# Design review: a minibinder for small nuclear ribonucleoprotein polypeptide A'

The starting design is a 64-residue minibinder that lays a short strand and two helices against its target, small nuclear ribonucleoprotein polypeptide A'. Every structure and every judgment of binding here is computed rather than measured.

Target sequence: MVKLTNLGATLDQFDAIDFSDNEIRKLDGFPLLRRLKTLLMNNNRICRIGEGLEQALPSLTELVLTNNNISELGELDPLSSIKSLTYLSILRNPVTNKKHYRLYVIYKVPQVRVLDFQKVKLKVSLSPSDGTPDGDLFSY

Starting design: NIRAYSGDDERLRPRLRREIERLMAKTDDEETKEELEQLEEILEGGPVFAVKNYLKENFGIVDD

Structure prediction before any mutation:
Amino acid sequence: MVKLTNLGATLDQFDAIDFSDNEIRKLDGFPLLRRLKTLLMNNNRICRIGEGLEQALPSLTELVLTNNNISELGELDPLSSIKSLTYLSILRNPVTNKKHYRLYVIYKVPQVRVLDFQKVKLKVSLSPSDGTPDGDLFSY
Amino acid sequence: NIRAYSGDDERLRPRLRREIERLMAKTDDEETKEELEQLEEILEGGPVFAVKNYLKENFGIVDD
């Protein structure tokens, strides 16, 4: 976030902040927000996620990135460090069209229990010995 | 555009639950009903503002 570094004490009184409907290009630059649990970033232009978000947002539990410009699976890797992250949505980003998208996120960000508003169901329909290359076999 | 919230997301939770149940009663579509049931389960103990946003974006619901 480009312009929030001077507002840390003010913003650190809120449990949720909604930055939707702006023109943000990179998810980074947050001041230390110890209380923040929910971050809504819908309808921006985010194509990059900064490293070390967990340091600024240690309690972040819920992240919604609906309708942004994240296009590559590897761009999601920084989310793995946010160990408190439980609810994640990346709906309407180009990355959701990538082969094995859902499996990639579940594997890379295993602390997430609800992805794109669907519960992660890791052990009910997975079979490691299935061998199917489709990518849609897992109920996740 | 920046909105920030503190402390009172629990006040919104029962209202969103009622909106989800109202939508379930109106729909004949099994897939939509299952979607709403899953959303209601997620709402329980979970992300109030994310569910509010989902309802707005996907069902046209505004509940302020």
């Amino acid at each position: 976030m480009v312009k929030l570094t001077n507002l840390g004490a003010t913003l650190d009184q809120f449990d949720a902040i909604d930055f939707s409907d702006n023109e943000i290009r990179k998810l980074d630059g947050f001041p230390l927000l110890r209380r923040l649990k929910t971050l809504l970033m819908n309808n921006n232009r985010i194509c990059r996620i900064g490293e070390g978000l967990e340091q600024a947002l240690p309690s972040l539990t819920e992240l919604v990135l609906t309708n942004n410009n994240i296009s590559e699976l590897g761009e999601l890797d920084p989310l793995s460090s946010i160990k408190s992250l439980t609810y994640l949505s990346i709906l309407r980003n180009p990355v959701t069209n990538k082969k094995h998208y859902r499996l990639y996120v579940i594997y890379k960000v295993p602390q997430v229990r609800v992805l794109d508003f669907q519960k992660v169901k890791l052990k009910v329909s997975l079979s490691p010995s299935d061998g199917t290359p489709d990518g849609d076999l897992f109920s996740y | 555009n920046i909105r920030a919230y503190s402390g009172d997301d629990e006040r919104l939770r029962p209202r969103l639950r009622r909106e989800i149940e109202r939508l379930m009663a109106k729909t004949d579509d099994e897939e939509t009903k299952e979607e709403l049931e899953q959303l209601e389960e997620i709402l329980e103990g979970g992300p109030v503002f994310a569910v509010k946003n989902y309802l707005k974006e996907n069902f046209g619901i505004v509940d302020d």

The binder's strand pairs through the backbone, Arg3 with target Asp18 and Tyr5 with target Asp15 and Ala16. Binder Ile42 in helix 2, and Ala50 and Tyr54 in helix 3, gather around target Phe117. Binder Glu41 forms a salt bridge with target Lys119.

Each candidate is compared with the parent sequence, the best design up to that point. Residues belong to the binder unless marked as the target's.

## The strand and the helical face

Candidate 1 combines N1D, P47I and V51L and is predicted to be neutral. Leu51 in helix 3 sits closer against target Phe117, while loop residue 47 loses its packing with target Tyr87, so the effects may cancel. The starting design remains the parent sequence.

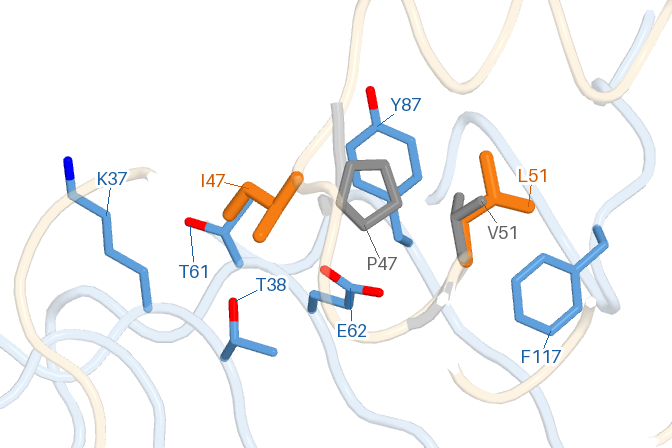
P47I and V51L near target Glu62, Tyr87 and Phe117, with old side chains in gray, new ones in orange and target residues in blue. Dashes in these pictures mark polar contacts in a single prediction; the text counts only contacts that most of the models share.

With N1P, F49Y and A50M, candidate 2 ranks higher and becomes the parent sequence. Where Ala50 reaches only target Phe117, methionine also reaches target Val64, Tyr87 and Leu88. Filling this hydrophobic patch plausibly helps, although Pro1 also adds contact with target Asp21. Tyr49, like phenylalanine, rests on target Ala16.

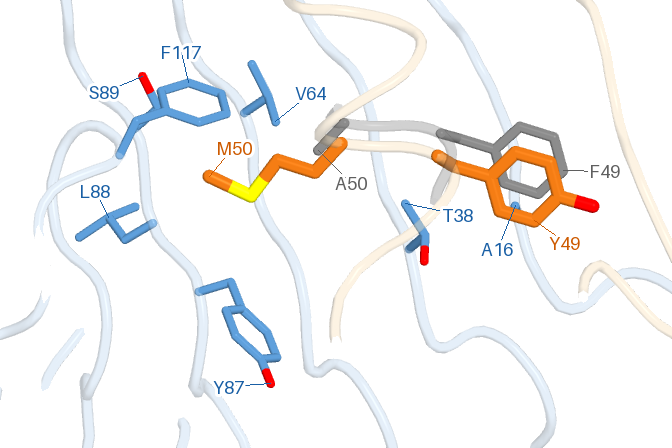
A50M and F49Y with target Ala16, Val64, Tyr87 and Phe117.

Y5F and G45V lower the predicted affinity of candidate 3. Phe5 preserves the strand pairing, and Val45 in helix 2 gains packing and a backbone hydrogen bond with target Tyr87. These contacts do not explain the decline.

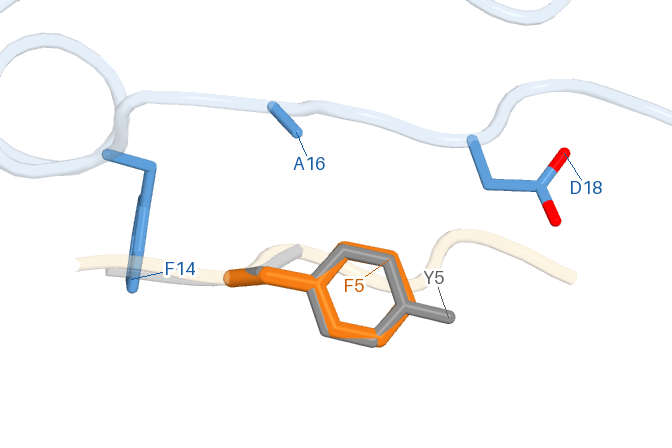
Y5F beside target Phe14, Ala16 and Asp18.

## The periphery and helices 2 and 3

Candidate 4, carrying E30P and D63I, outperforms the parent sequence in silico, and both substitutions are kept. Neither position holds a lasting contact with the target before or after. Pro30 may stiffen the early part of helix 2, but the interface offers no clear explanation.

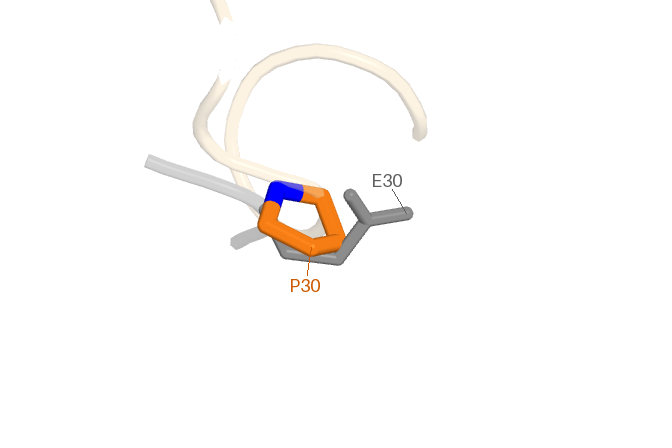
E30P, with no target residue near enough to draw.

L39A, Y49F and E57L, in candidate 5, are predicted to weaken binding greatly. Alanine at 39 gives up most of leucine's contact with target Phe117, and Phe49 loses tyrosine's contact with target Thr38. Leu57 newly meets target Asn42 and Thr66, apparently without compensating.

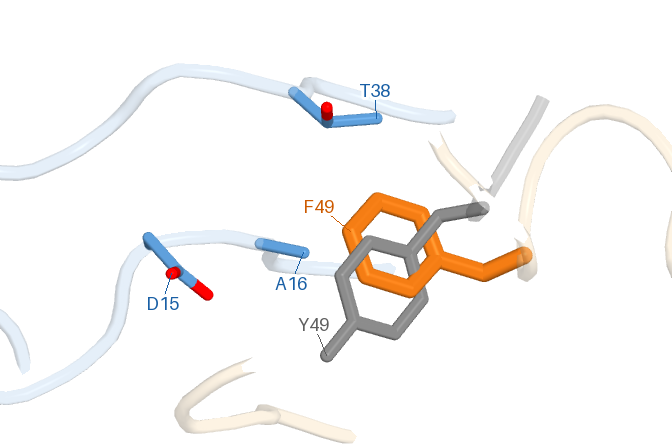
Y49F near target Asp15, Ala16 and Thr38.

Candidate 6 introduces G45E and N53S, has higher predicted affinity, and becomes the parent sequence. Unlike glycine, Glu45 forms a salt bridge with target Lys119 and a backbone hydrogen bond with target Tyr87. Ser53 retains asparagine's contacts with target Leu40 and Asn42. Since Val45 also makes that backbone bond, the charge pairing is the likelier benefit, though it is not isolated.

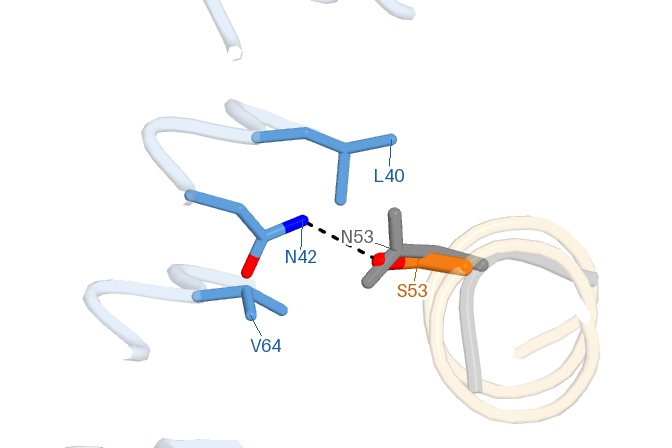
N53S among target Leu40, Asn42 and Val64.

## The strand and its flanking loops

P1T with S6D is predicted to be deleterious in candidate 7. Thr1 keeps the backbone hydrogen bond to target Asn22. Asp6 turns serine's hydrogen bond with target Arg35 into a salt bridge but leaves target Phe14, which may cost more than the charge pair returns.

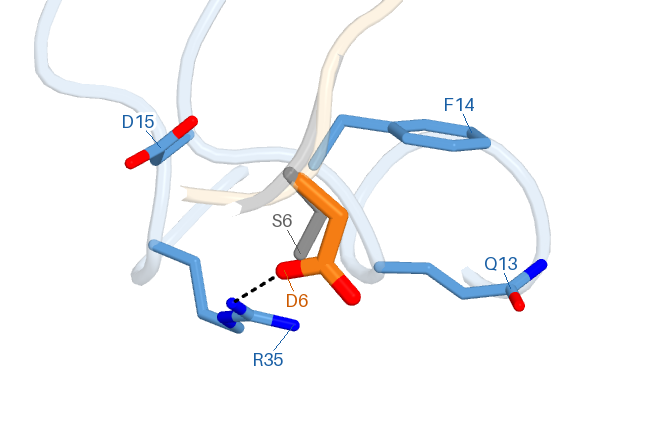
S6D beside target Phe14, Asp15 and Arg35.

Candidate 8 pairs P1H with L39M and ranks lower. His1 still bonds to target Asn22, and Met39 still touches target Phe117. Elsewhere, Ser6 leaves target Phe14 and Glu45 loses its bond to target Tyr87, suggesting a shifted fit.

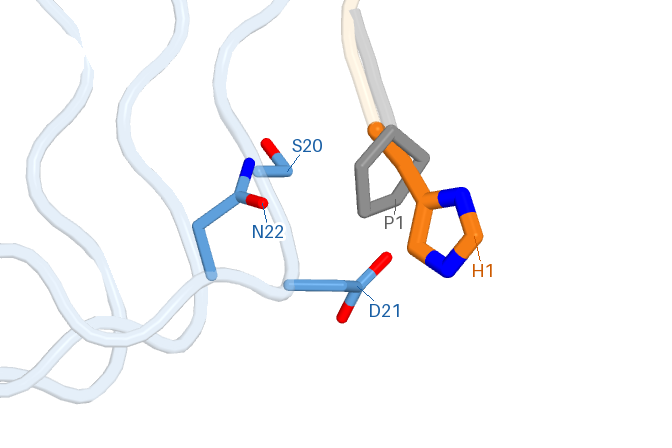
P1H next to target Ser20, Asp21 and Asn22.

Predicted affinity is lower for candidate 9, with R3Q and E57A. Gln3 maintains the backbone pairing with target Asp18, though it removes a positive charge near that acid. Ala57 loses glutamate's packing with target Asn42 and hydrogen bond to target Asn43, probably because it is too short.

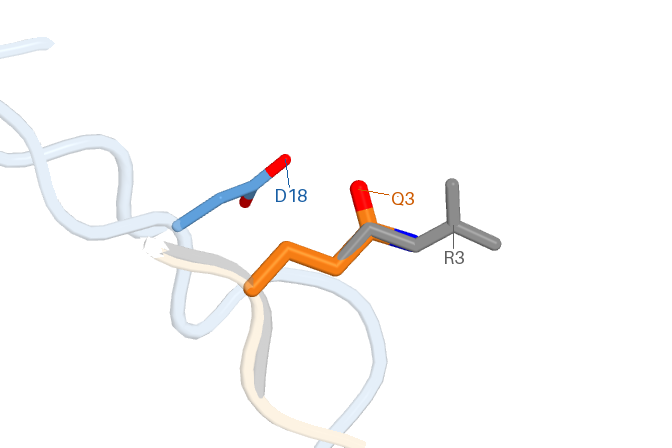
R3Q opposite target Asp18.

## The hydrophobic surfaces around target Phe19 and Phe117

I2V, Y54K and K56R leave candidate 10 ranked about level with the parent sequence, which is retained. Val2 still lies against target Phe19 and Lys54 against target Phe117, presumably through its aliphatic stem. Arg56 adds a salt bridge to target Asp18, with no net predicted benefit for the set.

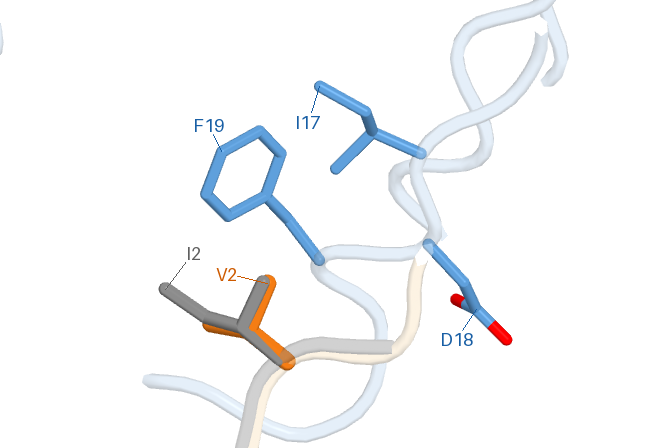
I2V alongside target Ile17, Asp18 and Phe19.

Candidate 11, with I42L and Y54F, underperforms in silico. Leu42 keeps isoleucine's contacts with target Val114 and Phe117 and adds target Tyr87, while Phe54 stays on target Phe117. Ser6 loses its bond to target Arg35, but that also happens in candidate 10, so the contacts leave this result unexplained.

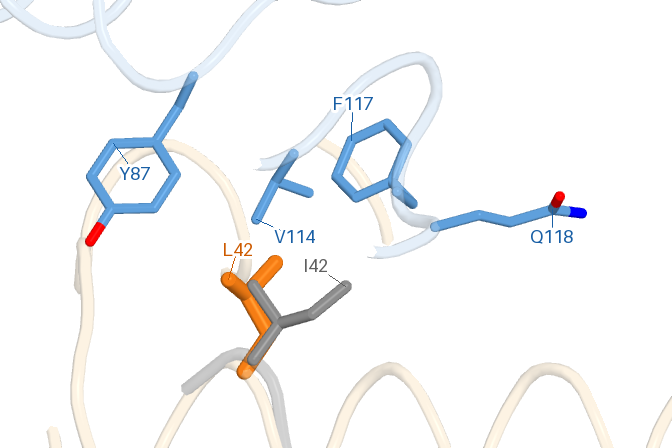
I42L among target Tyr87, Val114 and Phe117.

## The strand edge and the polar rim

In candidate 12, P1N and Y5I are predicted to weaken binding. Asn1 adds a hydrogen bond to the backbone of target Asp21, and Ile5 preserves the strand pairing. Losing proline's rigidity or tyrosine's ring could matter, but the contacts do not settle it.

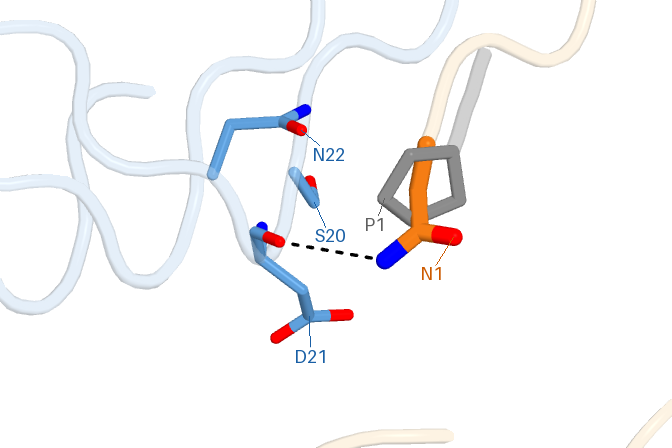
P1N near target Ser20, Asp21 and Asn22.

Candidate 13 carries I2K and Y5M and ranks lower. Lys2 trades isoleucine's contact with target Phe19 for contacts with target Asp18 and a salt bridge to target Asp21, while Pro1 loses its bond to target Asn22. Met5 keeps the pairing, so the rearranged terminus is one possible cause.

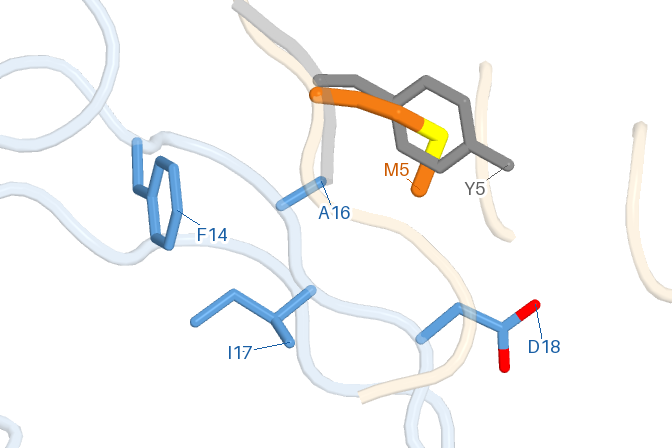
Y5M with target Phe14, Ala16 and Asp18.

Together, G7K and E57N are predicted to be deleterious in candidate 14. Lys7 loses glycine's backbone hydrogen bond to target Asp15, perhaps because the loop needs glycine's flexibility, and neighboring Ser6 disengages too. The shorter Asn57 still bonds to target Asn43 but no longer rests against target Asn42.

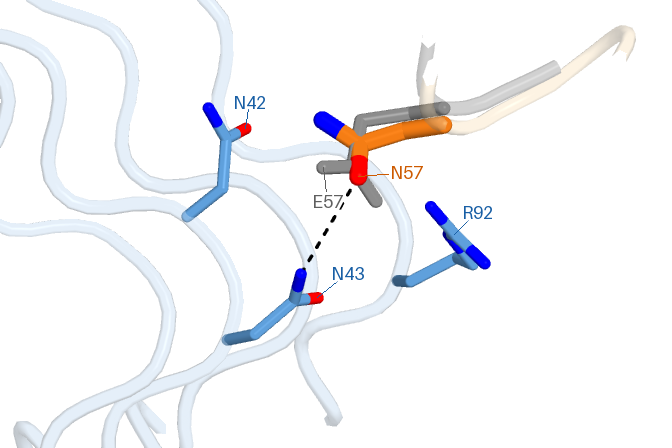
E57N near target Asn42, Asn43 and Arg92.

## The patch around target Val64 and Tyr87

Candidate 15, combining I42F and M50V, ranks far lower. Val50 keeps target Val64 and Phe117 but lacks methionine's reach to target Tyr87 and Ser89. The bulkier Phe42 now touches target Tyr87, while Glu45 loses its bonds to target Tyr87 and Lys119. Both underfilling and crowding may contribute.

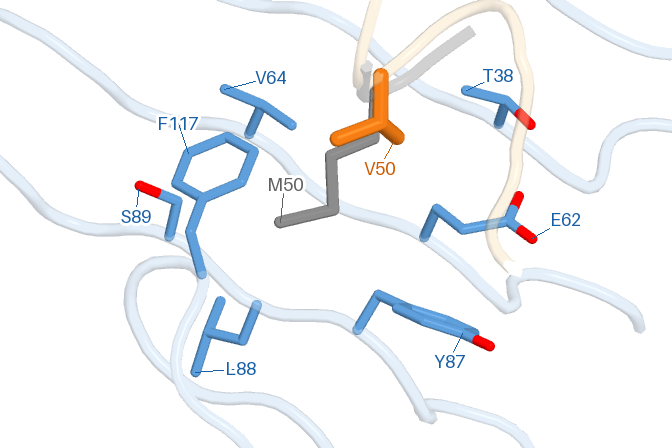
M50V facing target Val64, Tyr87, Ser89 and Phe117.

S6H, G46L and M50S sharply lower the predicted affinity of candidate 16. Ser50 hydrogen-bonds to target Glu62 but abandons target Val64, Tyr87 and Ser89. His6 exchanges target Arg35 for target Gln13, and Leu46 settles against target Tyr87. As in candidate 15, a short side chain at 50 probably leaves the hydrophobic patch poorly covered.

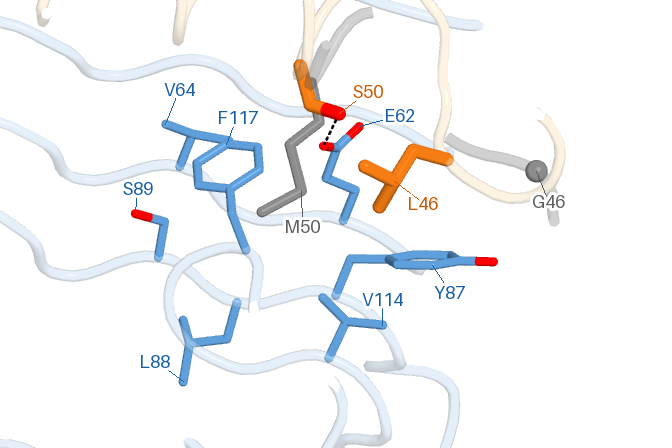
M50S and G46L with target Glu62, Val64, Tyr87 and Phe117.

## The strand over target Phe14 and Ala16

With P1I, Y5R and Q38N, candidate 17 underperforms in silico. Contacts at positions 1 and 38 are essentially unchanged. Arg5 keeps the backbone pairing but loses tyrosine's packing against target Ala16, a nonpolar surface that probably suits a ring better than a charged chain.

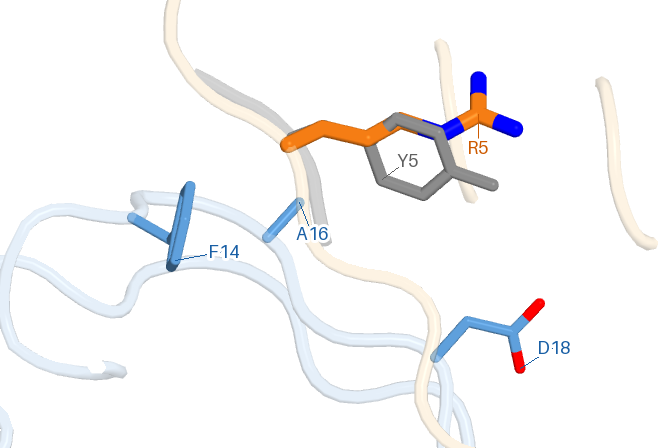
Y5R beside target Phe14, Ala16 and Asp18.

Candidate 18 brings together I2V, A4G and E57A and has lower predicted affinity. Val2 stays on target Phe19, as in candidate 10. Gly4 loses most of alanine's contact with target Phe14 and may loosen the strand, while Ala57 again gives up target Asn42 and Asn43.

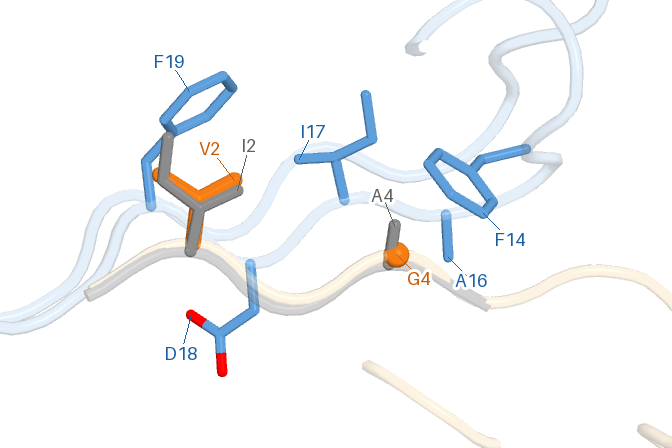
I2V and A4G along target Phe14, Ala16 and Phe19.

## The interface as a whole

Candidate 6 is the best design overall, ranking far above the start with a confidently predicted interface. It carries N1P, E30P, G45E, F49Y, A50M, N53S and D63I.

Final design: PIRAYSGDDERLRPRLRREIERLMAKTDDPETKEELEQLEEILEEGPVYMVKSYLKENFGIVID

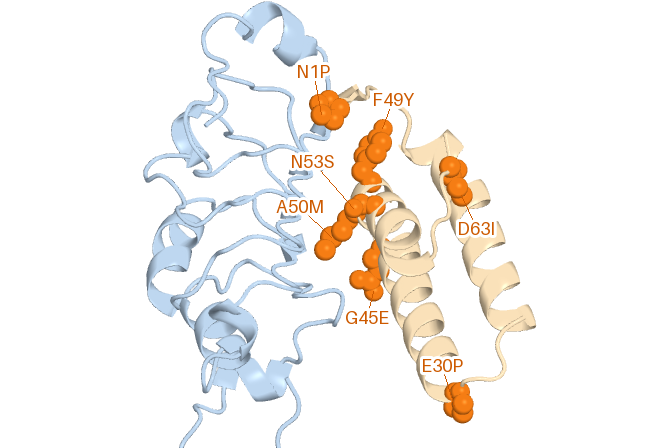
The final complex, with the target in pale blue, the binder in pale orange and side chains that differ from the start as orange spheres.

Because every candidate combines substitutions, preferences at single positions are inferences. The predictions favor a long hydrophobic side chain at 50, here methionine, spanning target Val64, Tyr87 and Phe117, with Leu39 and Ile42 also covering target Phe117. Around that core, they favor glutamates at 41 and 45 facing target Lys119, Tyr49 over target Ala16 and Thr38, a small polar residue at 53, and Glu57 reaching target Asn42 and Asn43.

Along the paired strand and its loops, the predictions favor Pro1, a branched hydrophobic residue at 2, then Arg3, Ala4, Tyr5, Ser6 and Gly7. The largest predicted losses accompany shortening Met50 or Leu39, so these are the first changes to avoid. Trading existing packing for a salt bridge at 2 or 6 is also disfavored in these models.